How does a small protein hold on to a surface that is part charged, part polar and part greasy? At this site an arginine and a histidine lay near a threonine, a few leucines and a short strand bearing a glutamate. A partner had to cover carbon without leaving polar groups stranded. The target was a DUF2442 domain-containing protein from Comamonadaceae.

Its sequence was: MTAGQSTITAVTALADGVLQLTFADGETVRVDVKPIIGRHPTLRELADPAVFSRAAVGEWGGTVTWGADALELAADNLRARAAQ

The starting minibinder, 93 residues long, was: GISEEEFKRQFHEAMKSLGGEKVISKKVKEKLKNAKGALEDFDGSPIFIFEIPREDAEEIKEIFSEVFKLIARNKKEIIFDLKNGKELVFRIV

Modelled complex:
Amino acid sequence: MTAGQSTITAVTALADGVLQLTFADGETVRVDVKPIIGRHPTLRELADPAVFSRAAVGEWGGTVTWGADALELAADNLRARAAQ
Amino acid sequence: GISEEEFKRQFHEAMKSLGGEKVISKKVKEKLKNAKGALEDFDGSPIFIFEIPREDAEEIKEIFSEVFKLIARNKKEIIFDLKNGKELVFRIV
Repeated sequence: MTAGQSTITAVTALADGVLQLTFADGETVRVDVKPIIGRHPTLRELADPAVFSRAAVGEWGGTVTWGADALELAADNLRARAAQ
Repeated sequence: GISEEEFKRQFHEAMKSLGGEKVISKKVKEKLKNAKGALEDFDGSPIFIFEIPREDAEEIKEIFSEVFKLIARNKKEIIFDLKNGKELVFRIV
């Protein structure tokens, strides 16, 4: 199934670098973001549980954000990673 | 490491094979032609890295978002998925 636009309506930071995401169509997925964090030094602050736990839905539901837009992960990329 | 010429050749081939060459404006192509770049390899998954000035970041993000899906952004980098395990990073200097 080809993913279309991926609008996030809810995010929960779980243990071990996992995000649980709910999308506007009602689908809920879990995605492990440790591989993203490991490849990019500028994302490694997300390895700290105190930082990671503050995950929020970005403006228009297109991202997961930390620090009020200081760091964002794109919703459609996260959804694609969960489907693999 | 690889030469600047080999880096740019590999990037050009990736862009061509993924259909991105025609969407990217001539102005942006010229900015990238002269930009410092590097190729990093994580477990056989290449990352193409360009250094760009901050004043170009939004234009580059806009243009490349027409072709590739964003992975992440922060104040220092904009990271795109090129598919097939390849990634493109614009490092803001």

All the structures and changes in binding described here were predicted by computer, not measured.

In the starting model, the binder's third strand paired with the target's strand, binder I71 with target A74 and binder R73 with target E72. Binder N74 and E77 hydrogen-bonded to target T42, and binder I79 rested against target H40. Binder F42, S45, I47 and E87 gathered around target R39. Each set of substitutions was made in the best binder so far, the working design, and compared with it.

The first design combined K69T, N74T and K75E, and it outperformed the start in silico. On the third strand, T69 settled against target N77, where lysine had only grazed target D76. T74 gave up asparagine's bond to the backbone of target T42, but still hydrogen-bonded to that residue and now nestled against it as well as target L71. Binder R73 gained a bond to the backbone of target D69, while binder K76 and E77 loosened their hold on target T42. Threonine's liking for strands may have helped, though no single substitution could claim the gain. All three entered the working design.

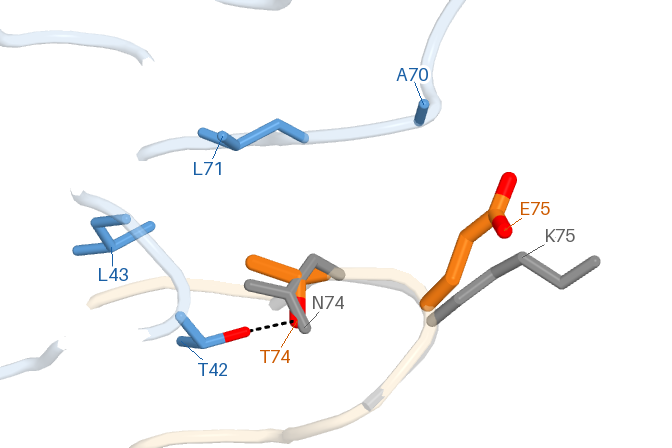
N74T and K75E beside target T42, L43, A70 and L71, with old side chains in gray, new ones in orange and target residues in blue. The close-ups each come from a single predicted structure, whose polar contacts are dashed; the text follows the consensus of the predictions, so the two can differ.

With S45L and R73E, the binder underperformed in silico. On the second strand, leucine traded a backbone hydrogen bond to target R39 for side-chain contact. E73 preserved the strand pairing, but lost arginine's bond to target D69 and its salt bridge with target E72. Two negative charges now sat close together, a likely source of the loss.

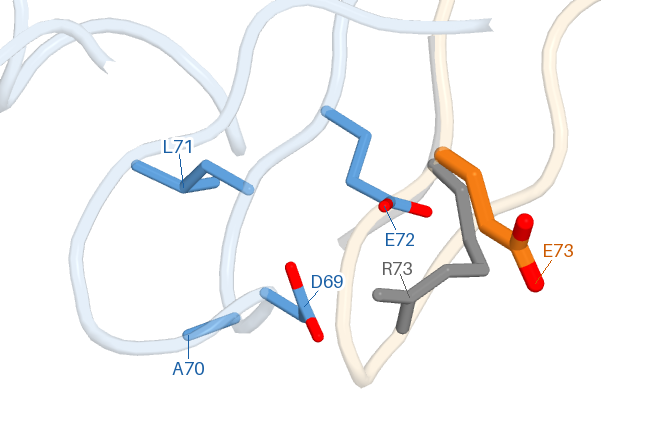
R73E beside target D69, A70, L71 and E72.

T74V together with I79T underperformed badly in silico. The model could no longer place the binder reliably, so there were no new contacts to read. Valine lacked the hydroxyl that had bonded to target T42, and threonine offered target H40 less carbon than isoleucine had. Either could have mattered.

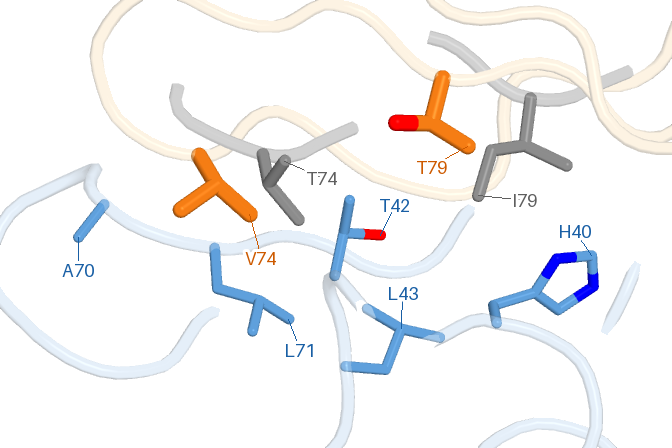
T74V and I79T with target H40, T42, L43, A70 and L71.

Pairing I71V with T74V also underperformed by a wide margin. V71 retained the backbone pairing with target A74 and the contact with target N77. V74 lay against target L43 and L71, without a bond to target T42. Binder E77 regained such a bond, but binder A72 left target L43 and binder R73 lost its bond to target D69. Threonine and valine are nearly the same shape, so the missing hydroxyl was a plausible culprit, alongside the shortened residue 71.

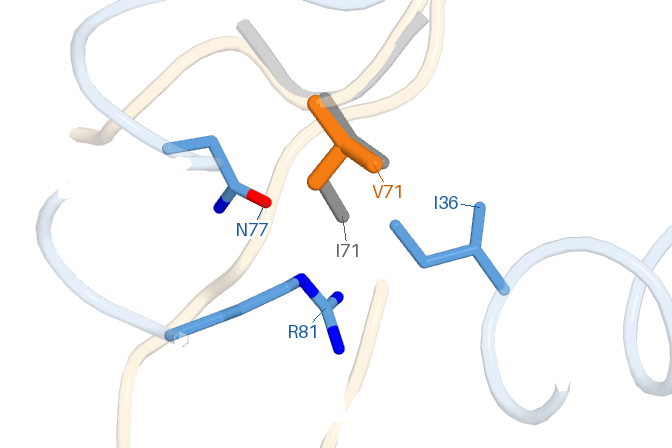
I71V near target I36, N77 and R81.

The design carrying F42N, I71N and R73D heavily underperformed the working design. No dependable complex emerged. The substitutions removed an aromatic ring from target R39, put a polar amide into the paired strand, and replaced the positive partner of target E72 with an acid. Their effects could not be separated.

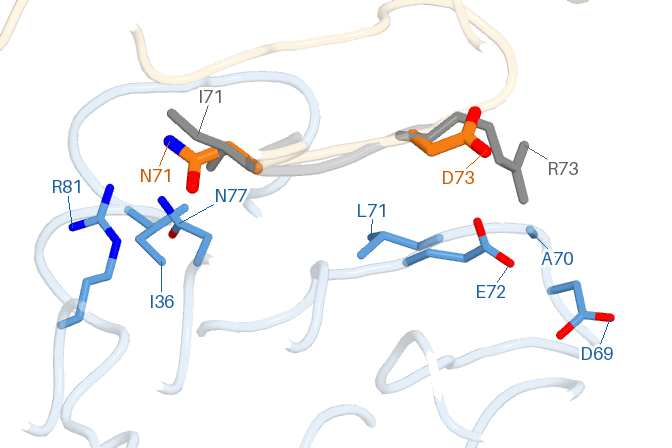
I71N and R73D, laid onto the earlier design's pose, with target I36, D69, A70, L71, E72, N77 and R81.

S45Q and I47T roughly matched the working design in silico and were not kept. Glutamine leaned against target R39 in place of serine's backbone bond, while the smaller T47 hardly reached that arginine. Either this second-strand patch was forgiving, or one change offset the other.

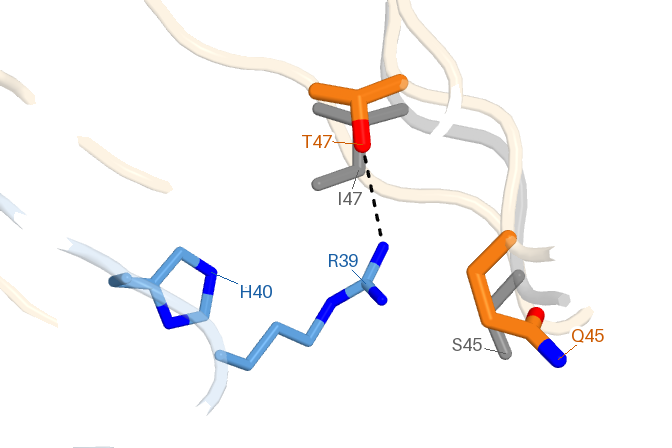
I47T and S45Q beside target R39 and H40.

Next came R73K with E77F, which underperformed in silico. Lysine kept the positive charge and the backbone pairing, yet made neither the salt bridge to target E72 nor the bond to target D69. On the fourth strand, F77 touched target T42 much as glutamate had. The contacts suggested that position 73 benefited from arginine's reach and its broad guanidinium group, beyond charge alone.

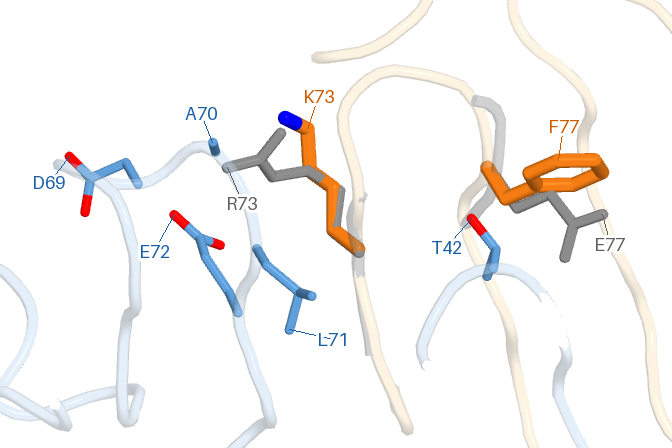
R73K and E77F with target T42, D69, A70, L71 and E72.

A design with S45D, E75Q and I79S underperformed severely. D45 did form a salt bridge with target R39, and Q75 skimmed target A70 as before. But S79 fell almost out of reach of target H40, and binder T74 lost its bond to target T42. A new salt bridge was evidently no guarantee of improvement, perhaps because the neighboring histidine had lost its hydrophobic support.

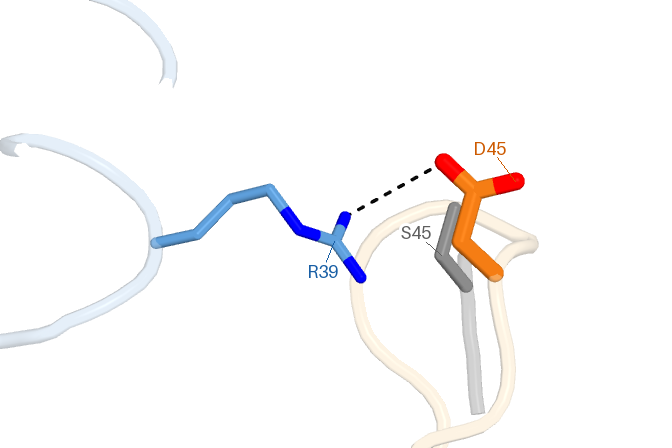
S45D beside target R39.

E75Q and E87D left performance in silico essentially unchanged, and the working design stood. In the loop, Q75 lay against target A70 and formed a backbone bond with it. On the fifth strand, the shorter D87 still made the salt bridge to target R39 and the hydrogen bond to target H40, so either acid seemed able to serve. The tolerance of E75Q here also pointed toward S45D or I79S as the trouble in the previous design.

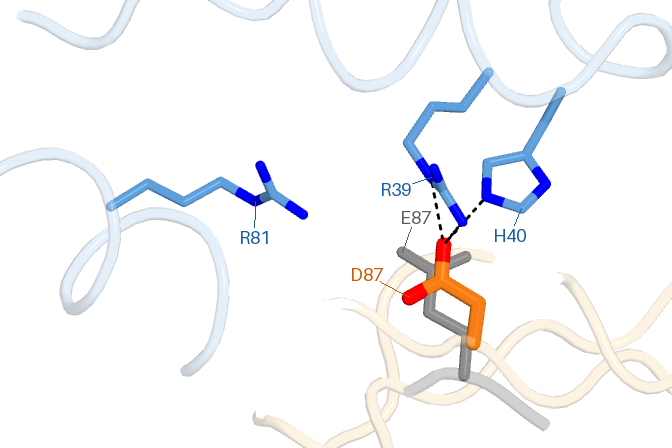
E87D with target R39, H40 and R81.

When T69Y, K76Q and E77Y were combined, the design underperformed. Y69 gave up threonine's contact with target N77 and found no lasting replacement, and Q76 lost lysine's faint touch on target T42. Y77 simply stayed against that threonine. The larger rings apparently bought no useful new contact.

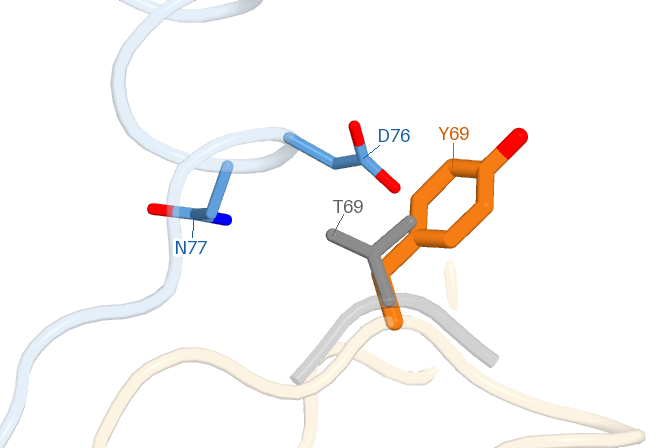
T69Y near target D76 and N77.

E77L with D81S underperformed sharply in silico. Leucine remained against target T42, and S81 lost what had been only a glancing contact with target N77. The larger changes were nearby, where binder T74 came away from target T42 and binder A72 from target L43. Removing these fourth-strand acids may have shifted how the third strand was seated.

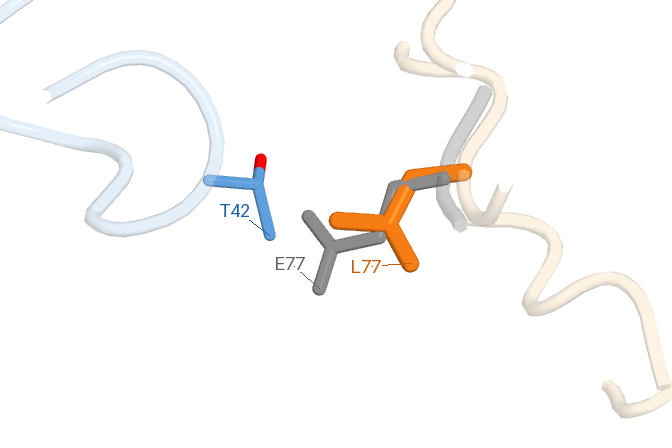
E77L beside target T42.

The combination of F42G, T74N and K76N underperformed the working design. Glycine kept a backbone bond to target R39 but had no side chain to lay against it, and N76 drifted clear of the target. N74 restored the starting bonds to target T42, as did binder E77, while binder R73 lost its bond to target D69. This partly reversed the first design's rearrangement, consistent with threonine being preferable at 74, although the flexible glycine could also have been costly.

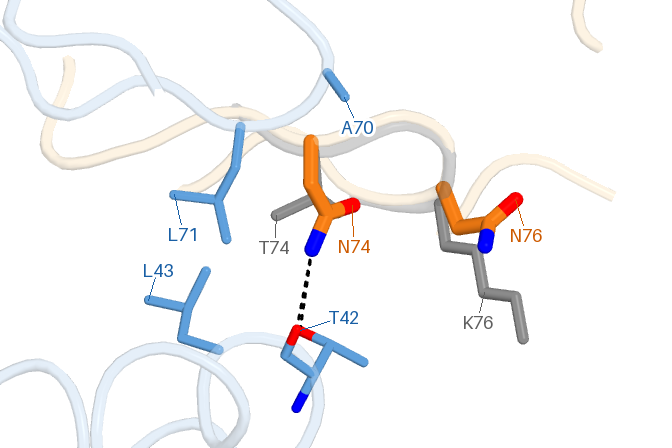
T74N and K76N with target T42, L43, A70 and L71.

For E75D and E87M, the result was marked underperformance in silico. The prediction settled on no trustworthy arrangement. Methionine could replace neither the salt bridge to target R39 nor, readily, the hydrogen bond to target H40. Since aspartate had been tolerated at 87, losing the charge was a reasonable explanation, though the shorter loop residue at 75 may have contributed.

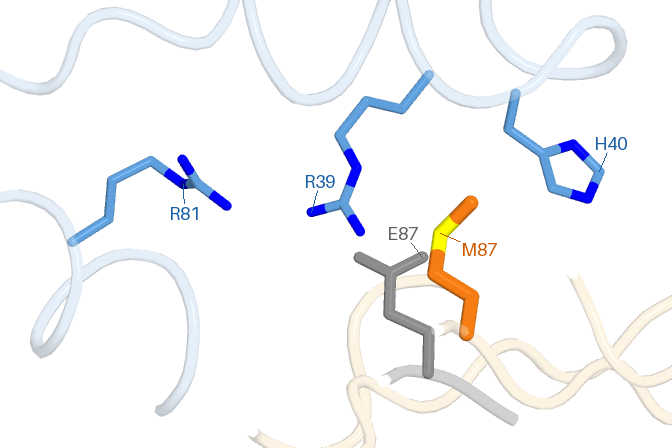
E87M with target R39, H40 and R81.

F7A and F42K outperformed the working design in silico, and both were carried forward. Position 7, in the first helix, made no lasting contact with the target in either form, so any effect there was presumably indirect. On the first strand, K42 gave up the ring's contact with target R39, kept the backbone bond, and added a hydrogen bond to that arginine's backbone. Lysine beside arginine might look unfavorable, but a flexible side chain can donate to a backbone carbonyl while keeping the charges apart.

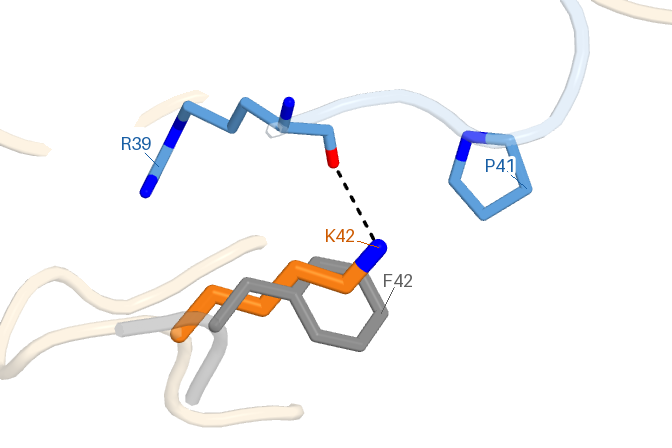
F42K beside target R39 and P41.

Together, I71L, R73I and E75D underperformed this new working design by a large margin. Their backbone bonds all survived, and L71 still touched target N77. However, I73 lost arginine's side-chain interactions with target D69 and E72, D75 no longer nestled against target A70, and binder E87 fitted less closely against target R39. Binder D81 gained bonds to target N77 and R81, without rescuing the design. Strand pairing alone seemed insufficient.

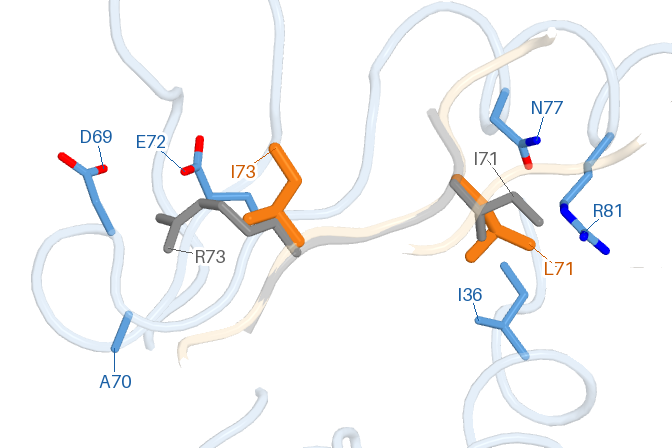
I71L and R73I with target I36, D69, A70, E72, N77 and R81.

The substitutions I71Y and T74P drastically underperformed in silico. The binder's position became too uncertain to interpret. Tyrosine may have been too bulky beside target N77. Proline removed the hydroxyl that had bonded to target T42, and with no backbone NH it also tends to disrupt strands.

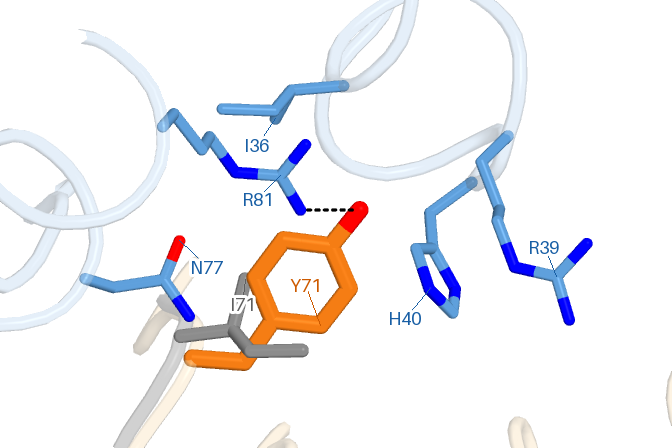
I71Y with target I36, R39, H40, N77 and R81.

I71V and E77Y gave a design that underperformed. V71 still paired with target A74 and touched target N77, and Y77 still met target T42, so the contacts did not explain the loss. The drop was milder than when I71V had accompanied T74V, which hinted that the hydroxyl at 74 mattered, although the backgrounds differed.

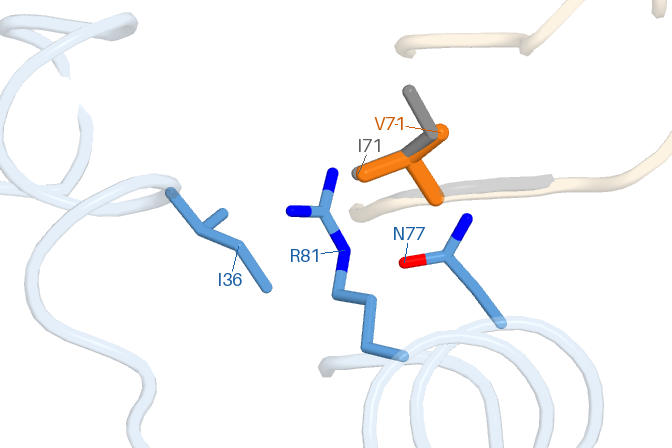
I71V near target I36, N77 and R81.

With K42H and S45I, the binder outperformed the working design in silico, and both substitutions were kept. H42 lost the bond made through its own backbone, but bonded to the backbone of target R39 and also lay against that residue, combining features of lysine and phenylalanine. I45 exchanged serine's backbone bond for contact with the same arginine, while binder I47 moved away. A polar ring and a branched hydrocarbon plausibly suited arginine's flat head and carbon stem, though neither was tested alone.

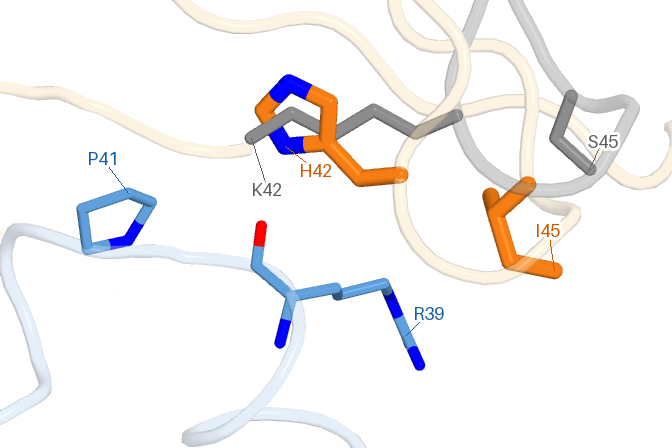
K42H and S45I beside target R39 and P41.

That design was the best overall. It carried F7A, F42H, S45I, K69T, N74T and K75E, far outperformed the start in silico, and had a confidently predicted interface.

Its sequence was: GISEEEAKRQFHEAMKSLGGEKVISKKVKEKLKNAKGALEDHDGIPIFIFEIPREDAEEIKEIFSEVFTLIARTEKEIIFDLKNGKELVFRIV

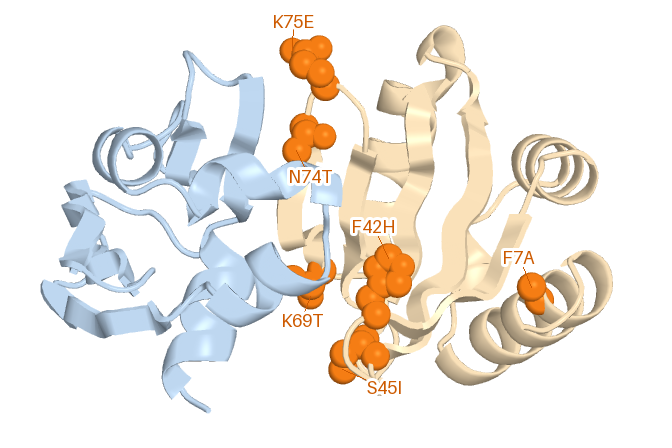
The final complex, with the target in pale blue, the binder in pale orange and the side chains that differ from the start as orange spheres.

So what did this target want? The predictions favored a paired strand supported by particular side chains. Isoleucine at binder position 71 lay against target I36 and N77, flanked by binder T69, L70 and A72. Arginine at 73 reached both target E72 and the backbone of target D69. Threonine at 74 offered target T42 a hydroxyl and target L71 some carbon.

Around target R39 and H40, the predictions favored an acid at binder position 87, a hydrophobic isoleucine at 79, and a residue at 42 able to donate a hydrogen bond to the arginine's backbone. The best design used histidine there, with isoleucine at 45, although positions 45 and 47 also accepted some polar substitution.

They weighed against replacing binder I71 or R73, removing the hydroxyl at 74, shrinking 79 to a small polar residue, neutralizing 87, or trading binder E77 for a hydrophobic or aromatic side chain. Because substitutions always came in groups, these were inferences from combinations, and whether any of the designs really binds remains unknown.